# Reshaping a minibinder's interface with a mycobacterial Aha1-like protein

The binder covers two adjoining features of the target: a helical face that mixes charged and hydrophobic side chains, and a largely hydrophobic loop. The target is an Activator of Hsp90 ATPase homologue 1/2-like C-terminal domain-containing protein from Mycobacteriaceae.

Target sequence: MTRVERYFPHPPQAVWDAILNPSSWWESPEKAAEIAVGTTFELKTIPVMGTRFSGTFHIEILDVVPCARLVTSLVALAQQGEPARWERHTTFREHEGGTLVTVVNAGVDTSDPGERLLLRAVKDLQEWELHGVAELLNRPRP

Starting minibinder, 86 residues: GFSSDPKVVKELGVDQPLNEESLSQMRKVRKKVRKAKKEKGIRELPARIKLPNGKDVDMTAFARDDGDVSFFVKHDGEFVAQYVID

Structure prediction before any mutation:
Amino acid sequence: MTRVERYFPHPPQAVWDAILNPSSWWESPEKAAEIAVGTTFELKTIPVMGTRFSGTFHIEILDVVPCARLVTSLVALAQQGEPARWERHTTFREHEGGTLVTVVNAGVDTSDPGERLLLRAVKDLQEWELHGVAELLNRPRP
Amino acid sequence: GFSSDPKVVKELGVDQPLNEESLSQMRKVRKKVRKAKKEKGIRELPARIKLPNGKDVDMTAFARDDGDVSFFVKHDGEFVAQYVID
């Protein structure tokens, strides 16, 4: 289980919209506009060198409470061998005039060295994505 | 953005294990980005890393909130691979 937290000095609606904007972060942004239970999509990122994982994830939305909670399942595809499967729980909580986002990844097999290394890489990608969301929210006028 | 192209990964030589020279360079960059984050709030630094095949590749070293550092390999304006080092 991993946990990433980030505070945004913006209201929950703005943070929700930025994090869930497919054109900002997803390889196939025009496909993932609907945020509803049962929606599936593919997120293409980059390979994690030294692991079997290609950087492609299959994602299913399991639960949605707008501006408050998003639960997804993730399947990290492998170039060879077994994929990795886990759940991601994202919460948005109003805090000190802004929003505290917490991302938890649960269910990763810690007995598998490849999944442990993947989890470090996923955590890094999550922080990189959240950094990009913060920059989007602070974007200067055109 | 991201470009998942195995041909590019192979051509750059990032599909091969890193050697100690490459790792030493990356550890030095990790120290620099950690210091830049602590002192100036800078989260990313560019790096040019010599790989075992003798080629130089451009990377972005990204510092996490917990102090860990990722290296994203950059090619033609896109990220094509990721390294996590000890």

None of these binders has been made or tested, so every structure and binding effect is a prediction. Each mutant is built from, and compared with, the template, meaning the best design so far. Changes are always in the binder, and target residues are labelled as such.

## The target's loop and helical face

V14I lengthens a side chain in a binder loop, and predicted binding stays about the same. Valine and isoleucine both only graze target M49, so the extra carbon seems to have little to press against. The template keeps V14.

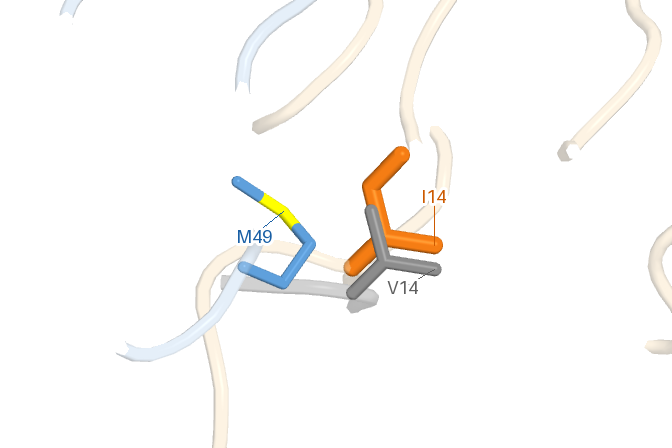
V14I near target M49, with the old side chain in gray, the new one in orange and the target in blue. Only one of the repeated predictions is pictured each time, with dashes for its possible hydrogen bonds; only those that persist from model to model count as bonds in the text.

With S70R, in strand 3, predicted binding is weaker. Serine sits against target D124 and hydrogen bonds to it. Arginine forms a salt bridge there but also brings its positive charge near target R120, while binder F62 loses contact with target E127 and H131. Repulsion and bulk may cost more than the salt bridge returns.

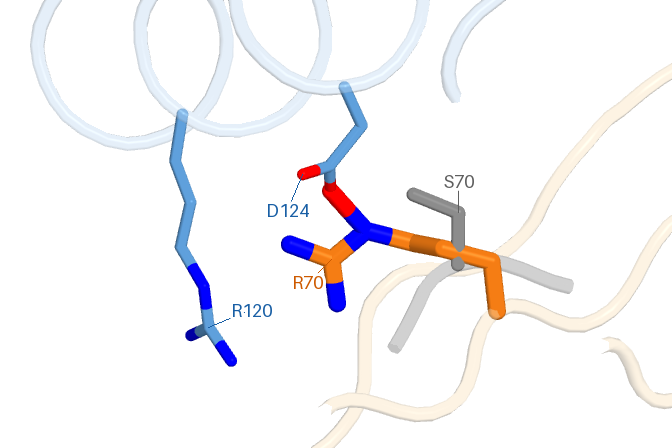
S70R beside target R120 and D124.

F62P, in strand 2, makes predicted binding stronger. Phenylalanine lies against target E127, W128 and H131, whereas proline has no consistent partner here, so its own contacts do not explain the gain. Nearby, binder R64 gains a hydrogen bond to the backbone of target R120, and binder D68 is no longer close to the like charge of target D124. Removing the ring may let this loop settle better. F62P joins the template.

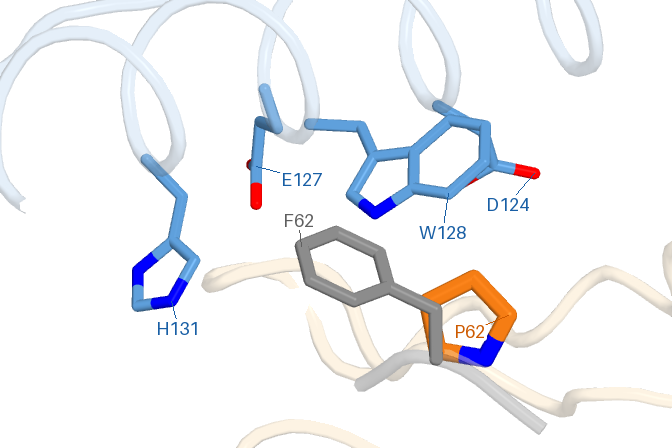
F62P with target D124, E127, W128 and H131.

## Around target I46 and W128

Pairing F2L in the N-terminal loop with F79I in strand 4 leaves predicted binding much weaker. F2 reaches target W26, T45, I46, L125 and W128, and leucine lets go of W26 and L125. I79 still touches target W128, and binder S4 gains a hydrogen bond to the backbone of target T45. The smaller side chains may leave this patch underfilled, but this mutant cannot divide the blame.

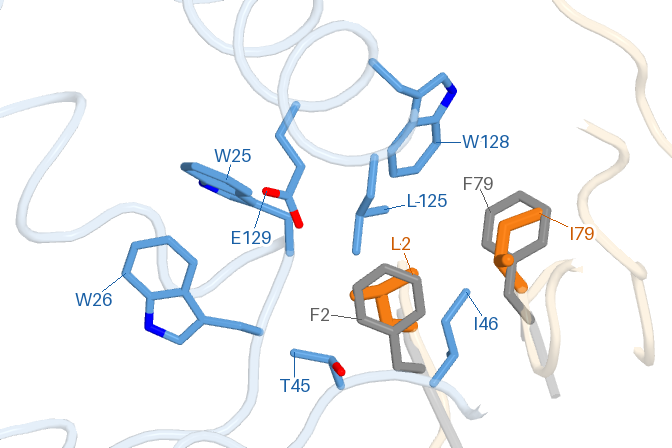
F2L and F79I among target W26, T45, I46, L125 and W128.

The next mutant combines F2E, E20D in helix 2 and A81E in strand 4, and its predicted binding is far weaker. It cannot be placed reliably on the target, so its contacts are unknown. In the template, F2 occupies the hydrophobic patch, A81 touches target M49 and E20 has no lasting contact. Burying a charge at position 2 is a plausible cause, though an unproven one.

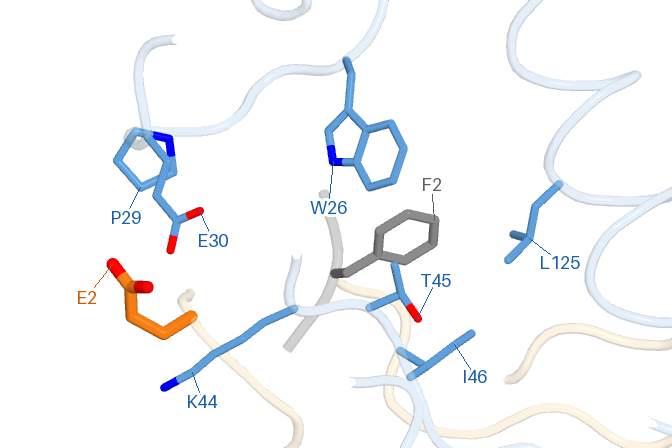
F2E laid onto the earlier design's pose, near target W26, T45, I46 and L125.

F79I alone gives much weaker predicted binding. Phenylalanine rests against target W128, while isoleucine meets target I46 instead, and binder R64 loses its hydrogen bond to the backbone of target R120. In this template, then, F79I is enough to cause a large loss without F2L.

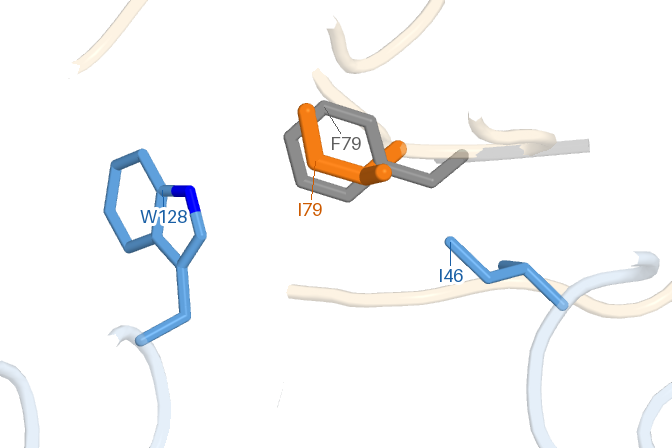
F79I with target I46 and W128.

When F2L comes with the loop change R64S and with A81E, predicted binding is stronger. L2 touches target T45, I46 and L125, giving up W26 and W128. R64 lies along target K123, D124 and E127, forming a salt bridge with D124 but approaching the positive K123. Serine reduces this to a hydrogen bond with target D124, which may relieve crowding and repulsion. E81 leans on target P47 and hydrogen bonds to the backbone of target M49. This comparison credits no single change, and all three enter the template.

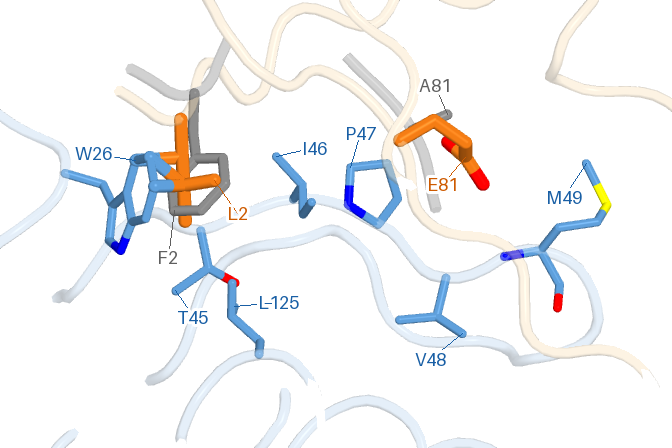
F2L and A81E with target W26, T45, I46, P47, M49 and L125.

D68E, in a loop, together with F79Y makes predicted binding much weaker. D68 forms salt bridges with target R120 and K123, and the longer glutamate keeps only R120. Tyrosine still meets target W128 but brings a hydroxyl to a hydrophobic area. Both changes look conservative, and either could be responsible.

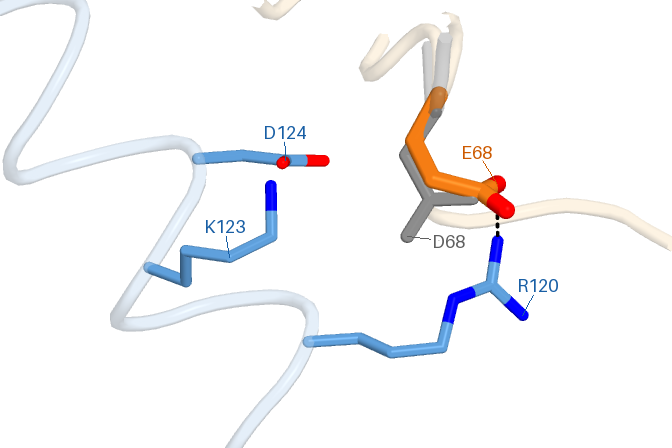
D68E beside target R120, K123 and D124.

Combining F79I with the reversion E81A yields stronger predicted binding. I79 now touches target I46 as well as W128. A81 trades glutamate's contacts for a nonpolar one with target M49, which binder V9 also meets, and binder F72 gains contact with target W128. Both changes are carried forward.

The new template differs from the much less favorable F2L and F79I mutant only by R64S. Serine at 64 therefore makes a large predicted difference in this setting, perhaps by letting the smaller hydrophobic side chains seat properly. A change that fails in one background can belong to a better design in another.

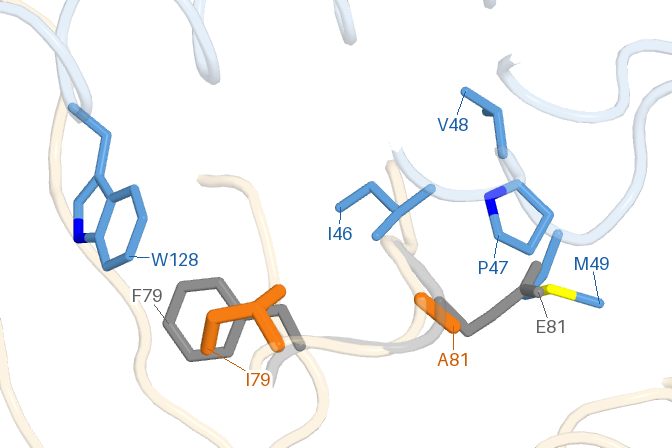
E81A and F79I with target I46, P47, V48, M49 and W128.

## Polar contacts along the target's helical face

A mutant carrying V9L in helix 1, E44F in strand 1 and H75E in strand 3 has much weaker predicted binding. Position 9 shifts from target M49 to P47, and position 75 has no regular partner before or after. F44 replaces a hydrogen bond to target W128 with packing against target W128 and H131. Its neighbor R43 no longer rests on target H131 or pairs with target E135. The new ring may displace useful polar contacts, although its effect is not isolated.

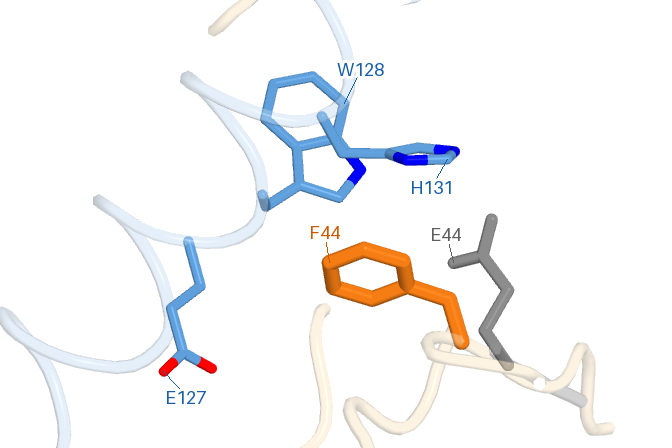
E44F near target E127, W128 and H131.

S70V results in weaker predicted binding. Valine still touches target D124, but serine's side-chain and backbone hydrogen bonds to it disappear, as does the salt bridge from binder D68 to target K123. Taken with S70R, this suggests that the position needs a side chain that is both small and able to hydrogen bond.

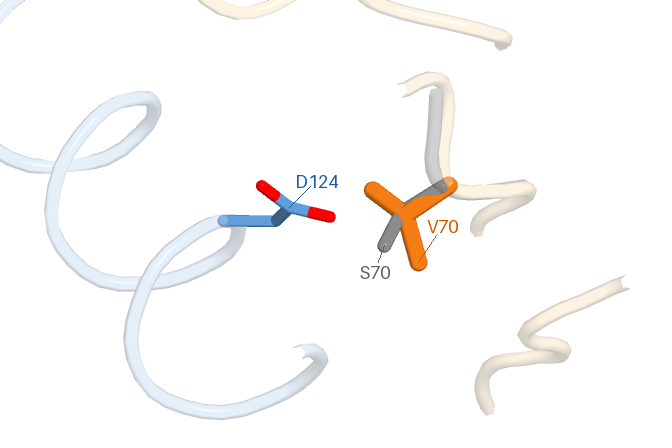
S70V beside target D124.

## Strand 4 and the binder's loops

With D65P in a loop and A81K and Q82Y in strand 4, predicted binding is far weaker. No dependable bound arrangement emerges, so only the old contacts offer clues. The backbone of D65 hydrogen bonds to target E127, and proline lacks the amide hydrogen to donate such a bond. Q82 pairs its backbone with target P47 and M49 and fits against target I46 and A121, where tyrosine may be too large. Lysine adds charge at a position facing target M49. Any of these could contribute.

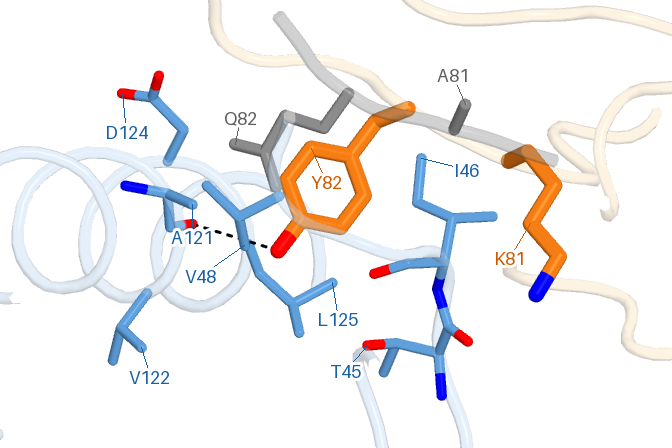
Q82Y and A81K with target I46, V48, A121, D124 and L125.

The loop change Q16E leaves predicted binding essentially unchanged. Neither side chain engages the target consistently, so the added charge presumably has little to act on. The template keeps Q16.

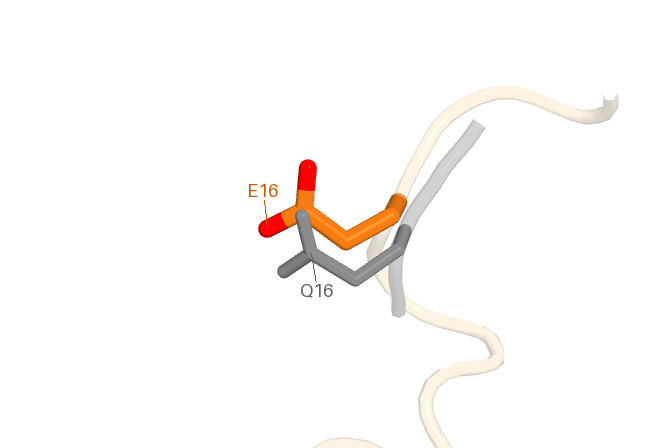
Q16E, with no target residue close enough to be drawn.

Predicted binding for V14L, K37A in helix 2 and I79S together is much weaker. Position 14 still only brushes target M49, and K37 gives up a marginal contact with target E127. The likelier cause is at 79, where isoleucine spans target I46 and W128 but serine scarcely reaches I46. Binder L2, R43 and E44 also lose interactions, which suggests a wider loosening.

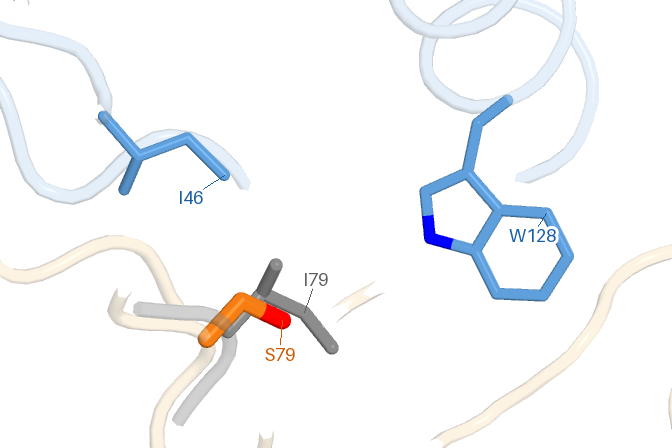
I79S with target I46 and W128.

V14A plus Q82M gives weaker predicted binding. Alanine, like valine, only skims target M49. Methionine preserves the backbone pairing with the target loop and adds contact with target V48, but it cannot supply glutamine's hydrogen bond to the backbone of target A121. Since V14I is neutral, that lost bond is the more natural suspect, though V14A is not tried alone.

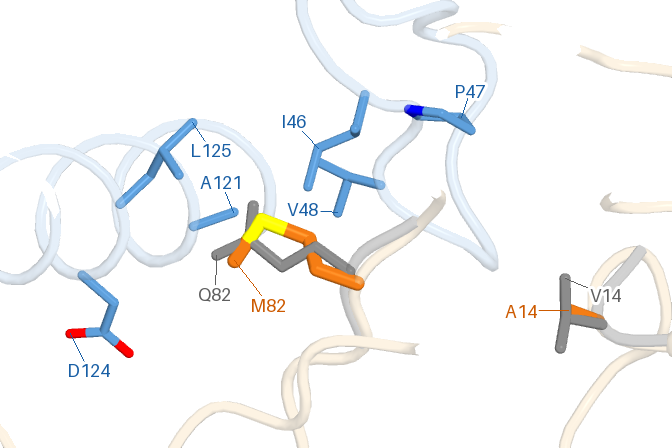
Q82M and V14A with target I46, P47, V48, A121 and L125.

Restoring phenylalanine with P62F while adding S64Y makes predicted binding much weaker. P62, which touches target W128 in this template, gives way to a ring that also reaches target H131. Y64 spreads over target D124, E127 and W128, and its hydrogen bond goes to the backbone of D124. Meanwhile, binder R43 loses its salt bridge to target E135, and binder E44 its hydrogen bond to target W128. The added bulk may push neighboring contacts apart.

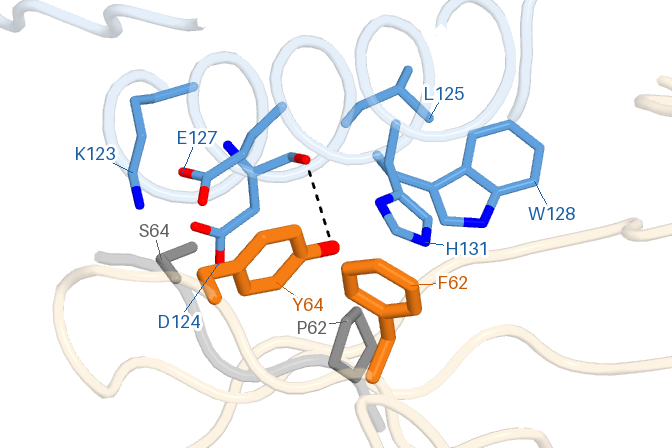
S64Y and P62F with target D124, E127, W128 and H131.

After Y83F, in strand 4, predicted binding is about level. Either ring rests against target M49, so the hydroxyl appears dispensable. The template retains Y83.

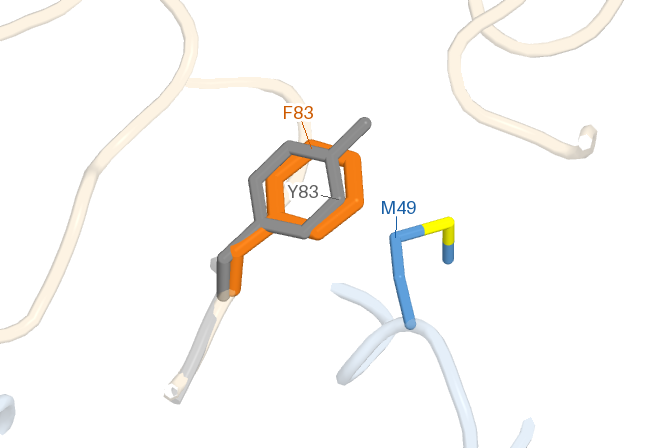
Y83F beside target M49.

The loop change R43I, joined with A81S and Q82M, produces far weaker predicted binding. Isoleucine stays against target H131 but loses arginine's hydrogen bond to it and the salt bridge to target E135. S81 makes only glancing contact with the target loop. M82 adds target V48 and L125 as neighbors, again without the hydrogen bond to target A121. The loss exceeds that of V14A with Q82M, hinting that R43I or A81S carries a cost of its own.

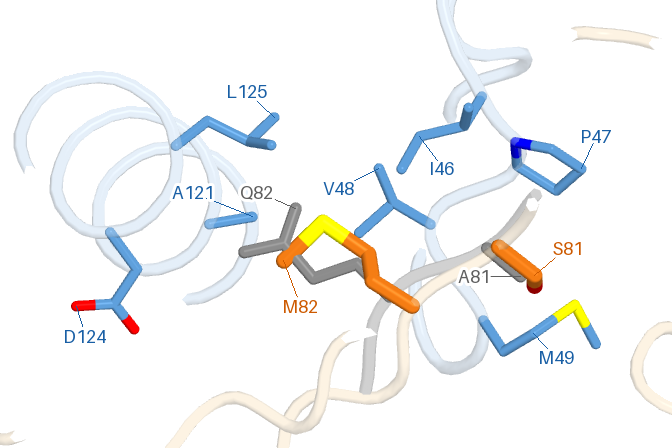
Q82M and A81S with target I46, P47, V48, M49, A121 and L125.

## The whole interface

The best design carries F2L, F62P, R64S and F79I. Its predicted binding is much stronger than that of the starting design, and its interface is modelled with confidence.

Final sequence: GLSSDPKVVKELGVDQPLNEESLSQMRKVRKKVRKAKKEKGIRELPARIKLPNGKDVDMTAPASDDGDVSFFVKHDGEIVAQYVID

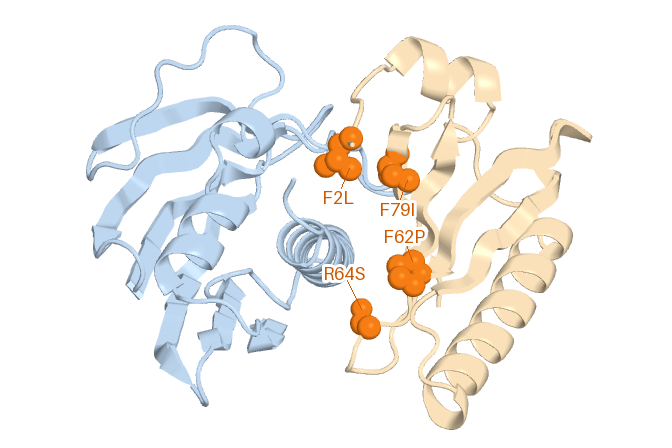
The final complex, with the target in pale blue, the binder in pale orange and the side chains that differ from the start as orange spheres.

The predictions favor hydrophobic side chains at binder positions 2, 72 and 79, covering target I46, L125 and W128. Leucine at 2 and isoleucine at 79 do well together with serine at 64 and poorly with arginine there. Along the target loop, binder V9, A81 and an aromatic ring at 83 meet target M49, although glutamate at 81 can also be accommodated. Glutamine appears preferred at 82, where it pairs with the loop's backbone and hydrogen bonds to target A121.

On the helical face, the predictions favor compact residues and well-placed polar groups: proline at 62, serines at 64 and 70 for target D124, and aspartates at 66 and 68 for the positive patch of target R120 and K123. Binder R43 reaches target H131 and E135, and binder E44 hydrogen bonds to target W128.

The predictions disfavor bulky side chains at 62, 64 and 70, and mutants that put a charge at 2 or a hydroxyl at 79, though those changes appear only alongside others. The modest single changes at 14, 16 and 83 offer no predicted gain. Above all, the predictions caution against giving up the hydrogen bonds at 43, 44, 70 and 82 in exchange for hydrophobic contact.